Biochemist: What are the two sequences?

Structural biologist: The target is a bacteriophage CI repressor helix-turn-helix domain-containing protein from Alcaligenaceae: MMDADGGQKQRIQQKEDELRDRVIYLAMDLAPAGRGIYRYLEERTGIPAARWQNVMLKRQLPTLAMLIALLDYRRPYAEWLLTGDDLGQGRSPSNERWESFLKHREWVQGNKAAGKED

The starting design is an 83-residue minibinder: MMSEEEIEKELKDIEEWLKLLKHMIDEIEEEIIEAMEELIEAIKEKDIEKIRKVLKRLEKLFNYYGELIEEYIESEKEAEKLQ

In silico complex, binder last:
């Protein structure tokens, strides 16, 4: 009658999606502004540009290699990256900026989907 | 009243945010360019429905682009106050 396993899977997927958003934020923070972000990430981390692109377009979840690579360059974000909360000790975006970032990612995803579906 | 240490931390946070905003602005500029290319092709094909859809998309893109530019300018002013 009750599907408790379904509810648990949804919570885990939500946490994975939230982690991906934080990975995307840090990848954008690592790279300089301008063109060639995926190429830059490949040159800096050794992880293929196509894999960064798939994660940043939400086609794939981040890999362990990506977490390791980001924390090599952004160690103060470690608590926030892994948990979503820096507990006042590391670095994280403010709530206002994080909400703006999330709105932007949804906007970019929504525009690509809307352009193809319409 | 902020200490020198608090001011320097805030400036660093604002500078990091300005970098993220620049990435966001760059992404929207690319979307605008792509939409303009789609509009040109729709005009060549005389596809009136596609033209209307792309123009509506461009309107939304320019509105959001303006919002990002405004936030960038406001963040620059905030950093300037702290120097």
């Amino acid at each position: 009658m009750m599907d408790a396993d379904g509810g648990q899977k949804q919570r885990i997927q939500q946490k994975e999606d939230e982690l991906r958003d934080r990975v995307i934020y840090l990848a954008m923070d690592l790279a300089p502004a301008g063109r060639g972000i995926y190429r830059y990430l490949e040159e800096r981390t050794g992880i293929p540009a196509a894999r960064w692109q798939n994660v940043m377009l939400k086609r794939q979840l981040p890999t362990l290699a990506m977490l390791i690579a980001l924390l090599d360059y952004r160690r103060p974000y470690a608590e926030w990256l892994l948990t979503g909360d820096d507990l006042g000790q590391g670095r994280s975006p403010s709530n206002e900026r994080w909400e703006s970032f999330l709105k932007h990612r949804e906007w970019v995803q929504g525009n690509k989907a809307a352009g193809k579906e319409d | 009243m902020m200490s020198e240490e608090e001011i320097e931390k805030e400036l660093k946070d604002i500078e990091e945010w300005l970098k993220l905003l620049k990435h966001m602005i760059d992404e929207i500029e690319e979307e605008i360019i792509e939409a303009m290319e789609e509009l040109i092709e729709a005009i060549k094909e005389k596809d009136i429905e596609k033209i209307r859809k792309v123009l509506k998309r461009l309107e939304k893109l320019f509105n959001y682009y303006g919002e990002l530019i405004e936030e960038y300018i406001e963040s620059e002013k905030e950093a300037e106050k702290l120097q």

Biochemist: Where do they meet?

Structural biologist: The binder's first helix runs from the target's Arg91 and Arg97, across Tyr25, Met28 and Phe101, to the Ala31–Gly34 loop and His104. Its second helix lies against the target's Lys103, His104 and Trp107. All structures here are computed, and each mutant's effect is inferred from a prediction rather than measured.

Biochemist: What does W17G do? The binder's Trp17 rests against the target's Arg97 and Ser100.

Structural biologist: Predicted binding is weaker. Glycine only grazes Arg97, and the binder's Lys12 and Asp13 lose their contacts with Arg91. The indole probably supplies surface that steadies this end of the helix.

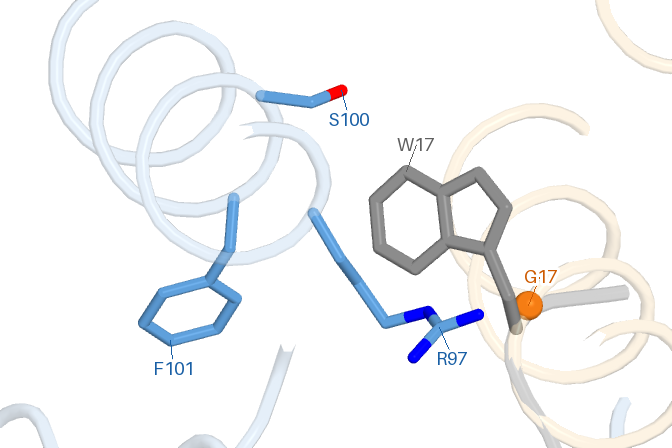
W17G beside the target's Arg97, Ser100 and Phe101, with the old side chain gray, the new one orange and target residues blue. Only one of the repeated predictions is pictured each time, with dashes for its possible hydrogen bonds; some don't hold up in repeat predictions, and the text doesn't count them.

Biochemist: And K22Y, where the lysine touches the target's Ala33?

Structural biologist: Predicted affinity is essentially unchanged. Tyrosine covers Ala33 and Gly34, but the binder's Asp26 loses its hydrogen bond to Gly34, so gain and loss may cancel.

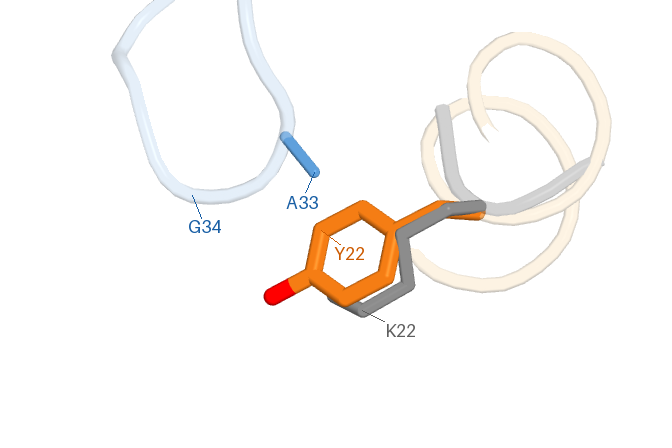
K22Y with the target's Ala33 and Gly34.

Biochemist: What about D26E, at that aspartate bonded to the target's Gly34 backbone?

Structural biologist: It is expected to be a stronger binder and becomes the current lead. Glutamate keeps the bond and also leans on Ala33. Its extra methylene probably lets it reach the loop more comfortably.

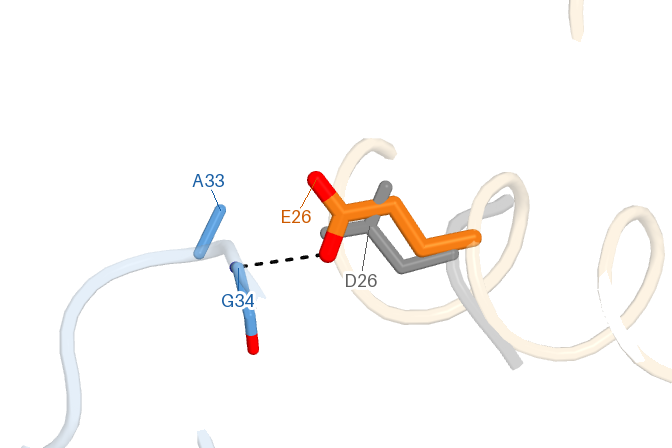
D26E with the target's Ala33 and Gly34.

Biochemist: The binder's Met24 sits against the target's Phe101 and His104. How does M24Y fare?

Structural biologist: Predicted affinity decreases. Tyrosine touches Met28 and His104 and hydrogen-bonds to the Phe101 backbone, but the binder's Leu20 loses Met28 and Glu16 loses Tyr77. The rigid ring may disturb a fit that flexible methionine allows.

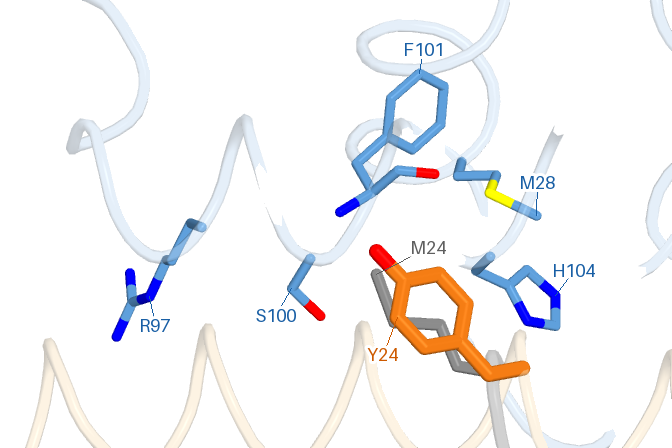
M24Y among the target's Met28, Phe101 and His104.

Biochemist: Take I28L+E30R+E31D. The binder's Ile28 contacts the target's His104, Glu30 has no steady partner, and Glu31 brushes Val108 and Asn111.

Structural biologist: This mutant is expected to bind more weakly. Asp31 hydrogen-bonds to Asn111, while neither Leu28 nor Arg30 makes lasting contact. Lost packing at 28 could be the cost, but the swaps can't be separated.

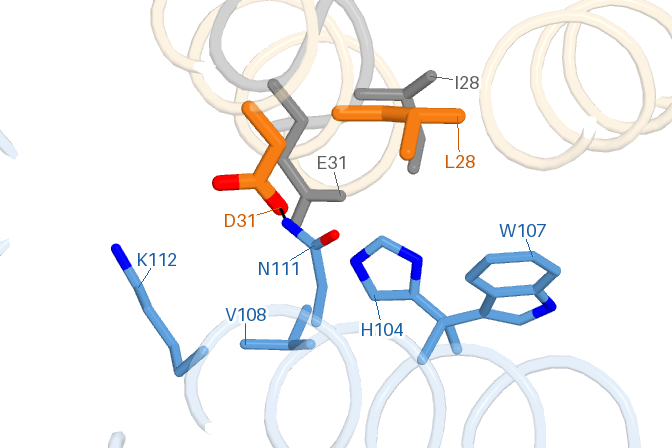
I28L and E31D near the target's His104, Trp107 and Asn111.

Biochemist: What happens with H23M? The histidine hydrogen-bonds to the backbone of the target's Met28 and Ala31, and nestles against both and Ala33.

Structural biologist: Predicted binding weakens. Methionine still touches Met28 and Ala33 but cannot donate those hydrogen bonds, which likely accounts for part of the loss.

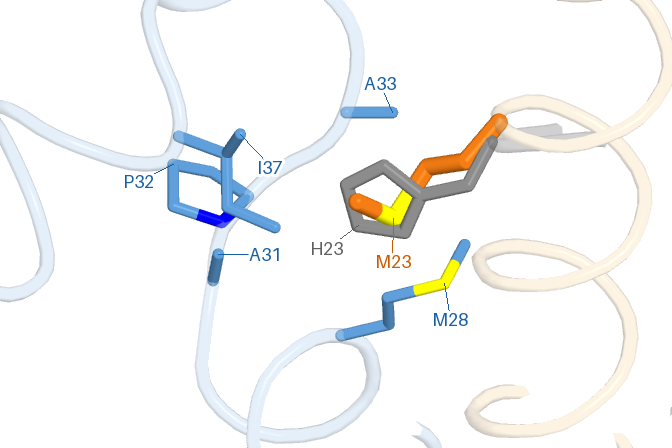
H23M beside the target's Met28, Ala31 and Ala33.

Biochemist: And E16N? The binder's Glu16 hydrogen-bonds to the target's Tyr25 and Tyr77 and pairs with Arg91, though it lies near the acidic Asp29.

Structural biologist: Predicted affinity drops. Asparagine hardly reaches Asp29, Tyr77 or Arg91. Shorter and neutral, it seems unable to hold this polar network together.

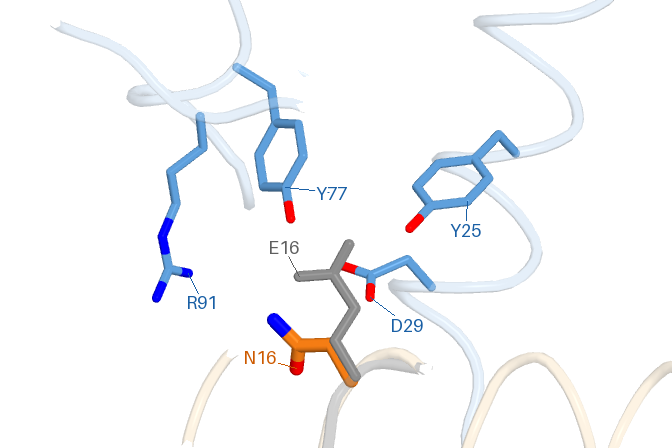
E16N with the target's Tyr25, Asp29, Tyr77 and Arg91.

Biochemist: Back at His23, with its bonds to the target's Met28 and Ala31, what does H23K give?

Structural biologist: Predicted binding is far weaker. Yet lysine bonds to the backbone of Met28, Asp29 and Ala31, while the binder's Lys19 and Leu20 lose Asp29. Donating hydrogen bonds is apparently not enough. Since methionine also falls short, the site may need histidine's compact, polar ring.

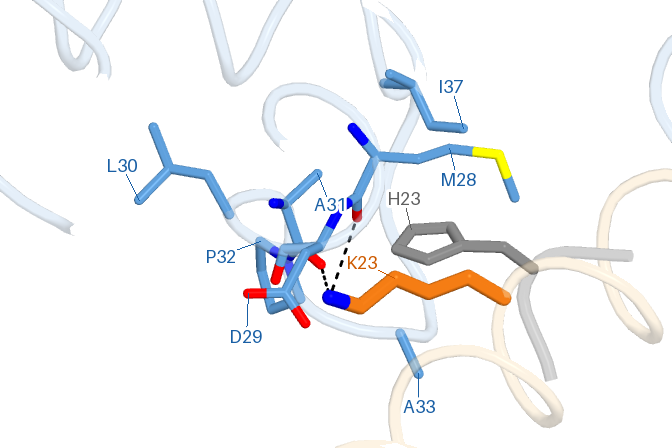
H23K beside the target's Met28, Asp29, Ala31 and Pro32.

Biochemist: Consider K12P+D13S+K60Y. The binder's Lys12 lies against the target's Arg91, Asp13 forms a salt bridge with that arginine, and Lys60 touches Trp107.

Structural biologist: Predicted affinity falls sharply. No reliable bound arrangement emerges, so I can't describe new contacts. Proline may disrupt the helix and serine gives up a charge, but neither can be singled out.

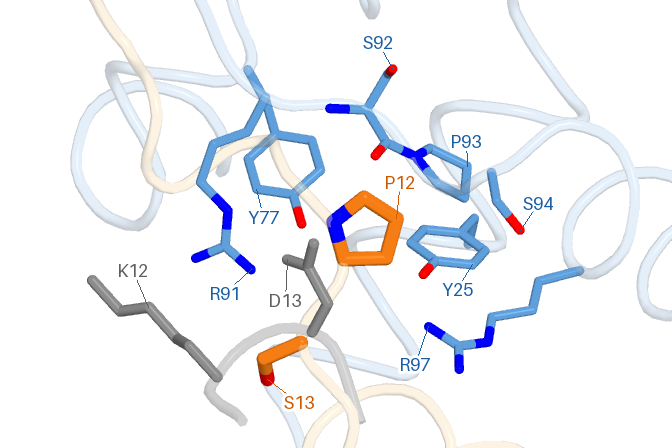
K12P and D13S, laid onto the earlier design's pose, near the target's Arg91 and Arg97.

Biochemist: What of E31V, where the glutamate just skims the target's Val108 and Asn111?

Structural biologist: Predicted binding stays about the same. Valine settles against Asn111, perhaps too small a contact to matter. The acid seems dispensable here.

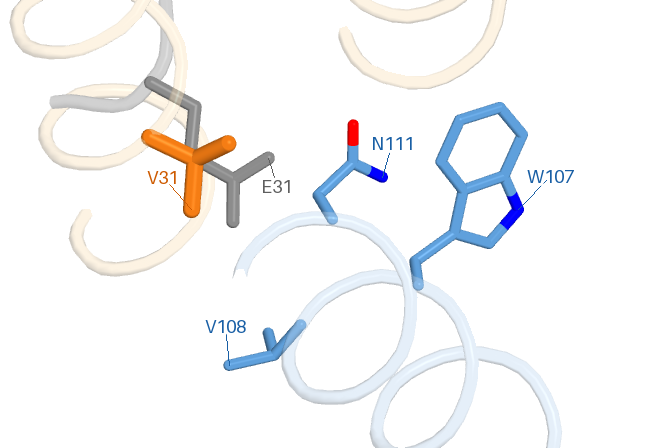
E31V near the target's Trp107, Val108 and Asn111.

Biochemist: How about E16D, at the glutamate linking the target's Tyr25, Tyr77 and Arg91?

Structural biologist: It is expected to be a much weaker binder. Aspartate keeps the Arg91 salt bridge but loses both tyrosines and remains near Asp29. Both shorter replacements lose those hydrogen bonds, suggesting that reach matters. Here the charge repulsion also persists without them.

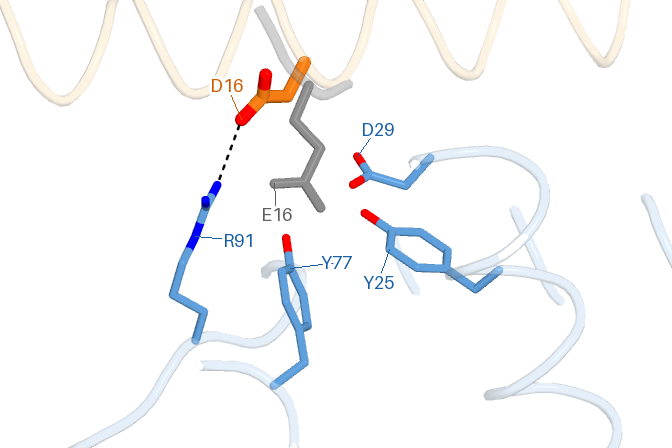
E16D with the target's Tyr25, Asp29, Tyr77 and Arg91.

Biochemist: The binder's Lys19 lies on the target's Asp29 and bonds to its backbone. What does K19G do?

Structural biologist: There is no real change in predicted affinity. Glycine makes no steady contact, so the lysine's interactions apparently contribute little.

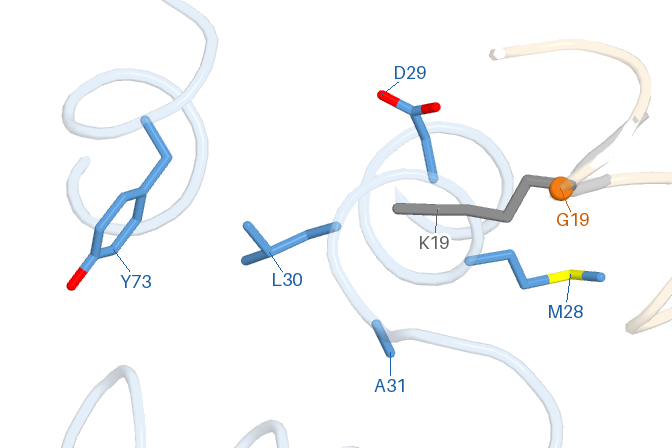
K19G near the target's Met28, Asp29 and Leu30.

Biochemist: And I28V, at the isoleucine touching the target's His104?

Structural biologist: Predicted affinity increases, making this the current lead, with D26E retained. Valine contacts Trp107 instead, and the binder's Glu31 now reaches that ring too. The smaller side chain may let the helix settle against the tryptophan.

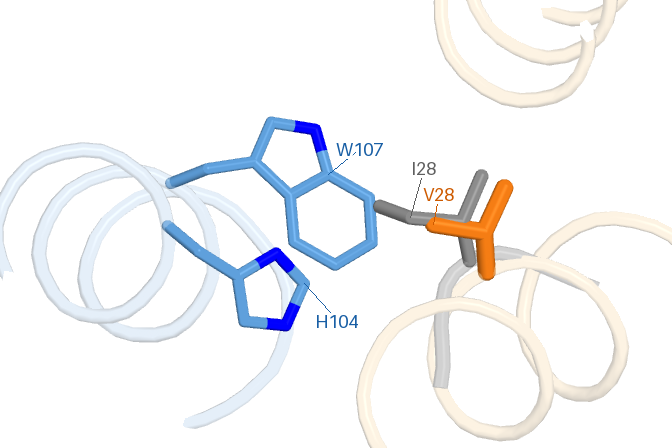
I28V with the target's His104 and Trp107.

Biochemist: What about K19R, again at the lysine bonded to the target's Asp29?

Structural biologist: Predicted binding holds about level. Arginine adds a salt bridge to Asp29 but sits near the positive Arg74. Together with the glycine mutant, this suggests a tolerant position.

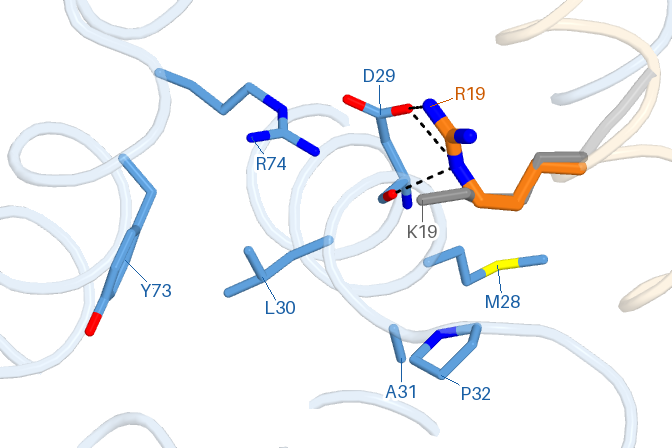
K19R with the target's Asp29 and Arg74.

Biochemist: And K9E? The binder's Lys9 has no steady contact with the target.

Structural biologist: It is expected to bind about as well as the current lead. Glutamate finds no partner either, which probably explains why reversing the charge matters so little.

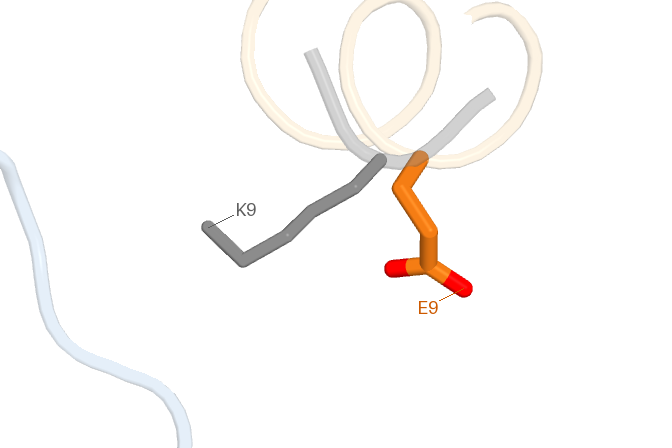
K9E, with no target residue close enough to draw.

Biochemist: Take I14L+E31L+E71R. The binder's Ile14 grazes the target's Arg97, Glu31 rests on Trp107, and Glu71 brushes Ser100.

Structural biologist: Predicted binding is weaker. Leu14 still only grazes Arg97, Leu31 trades Trp107 for Val108, Asn111 and Lys112, and Arg71 hydrogen-bonds to Ser100. The binder's Glu16 loses Tyr25, but the contacts don't reveal which swap is responsible.

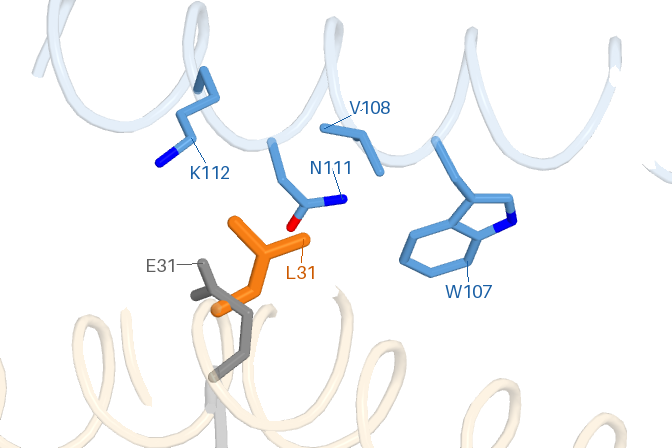
E31L among the target's Trp107, Val108, Asn111 and Lys112.

Biochemist: What does L20V+E31F+L61R give? The binder's Leu20 sits among the target's Tyr25, Met28, Asp29 and Phe101, while Glu31 and Leu61 both touch Trp107.

Structural biologist: Predicted binding is stronger, so this becomes the current lead. Val20 keeps leucine's partners, Phe31 spans Trp107, Val108, Asn111 and Lys112, and Arg61 lies along Trp107 while hydrogen-bonding to Asn111. Fuller coverage around the tryptophan may help, though no swap is isolated. Glu16 loses Tyr25 here too, so that bond appears expendable.

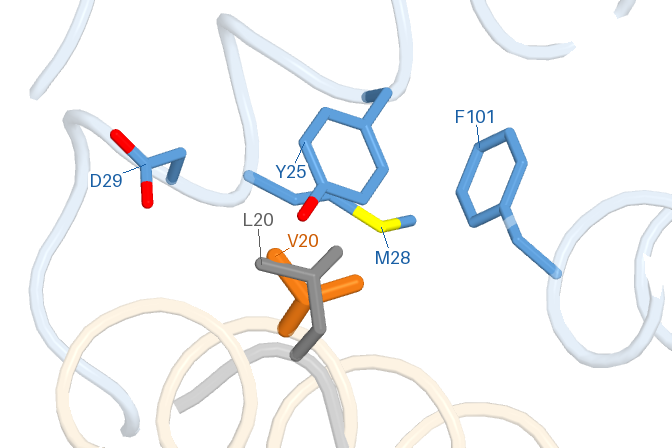
L20V among the target's Tyr25, Met28, Asp29 and Phe101.

Biochemist: Which design is best overall?

Structural biologist: That one, carrying L20V+D26E+I28V+E31F+L61R. Its predicted binding is far stronger than the starting design's, and its interface is confidently modelled. Its sequence is: MMSEEEIEKELKDIEEWLKVLKHMIEEVEEFIIEAMEELIEAIKEKDIEKIRKVLKRLEKRFNYYGELIEEYIESEKEAEKLQ

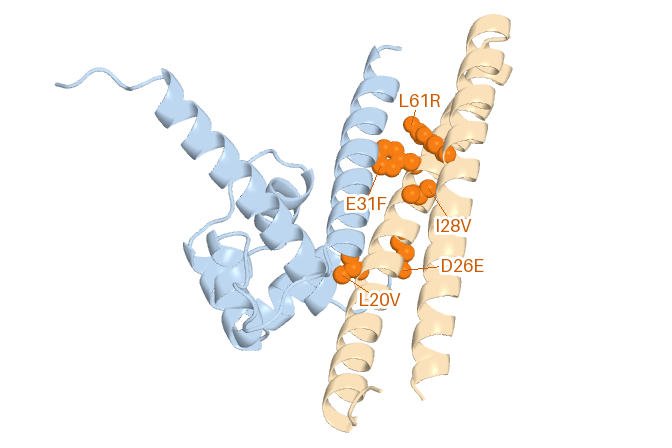
The final complex, with the target pale blue, the binder pale orange and side chains that differ from the start as orange spheres.

Biochemist: So what does this target want from a binder?

Structural biologist: The predictions favor a first helix with glutamate at 16 reaching the target's Tyr77 and Arg91, bulky tryptophan at 17, histidine at 23 bonding to the Met28 and Ala31 backbone, and flexible methionine at 24. They prefer glutamate at 26 for the Gly34 loop and valine at 28 beside Trp107. Valine at 20, phenylalanine at 31 and arginine at 61 are favored as a set, while positions 9, 19 and 22 tolerate the swaps tried.

They disfavor shortening Glu16, stripping Trp17, replacing His23 with a long flexible chain and putting tyrosine at 24. Proline within the first helix is suspect, though it appears only alongside other swaps. Here, fit seems to matter more than simply adding hydrogen bonds or salt bridges.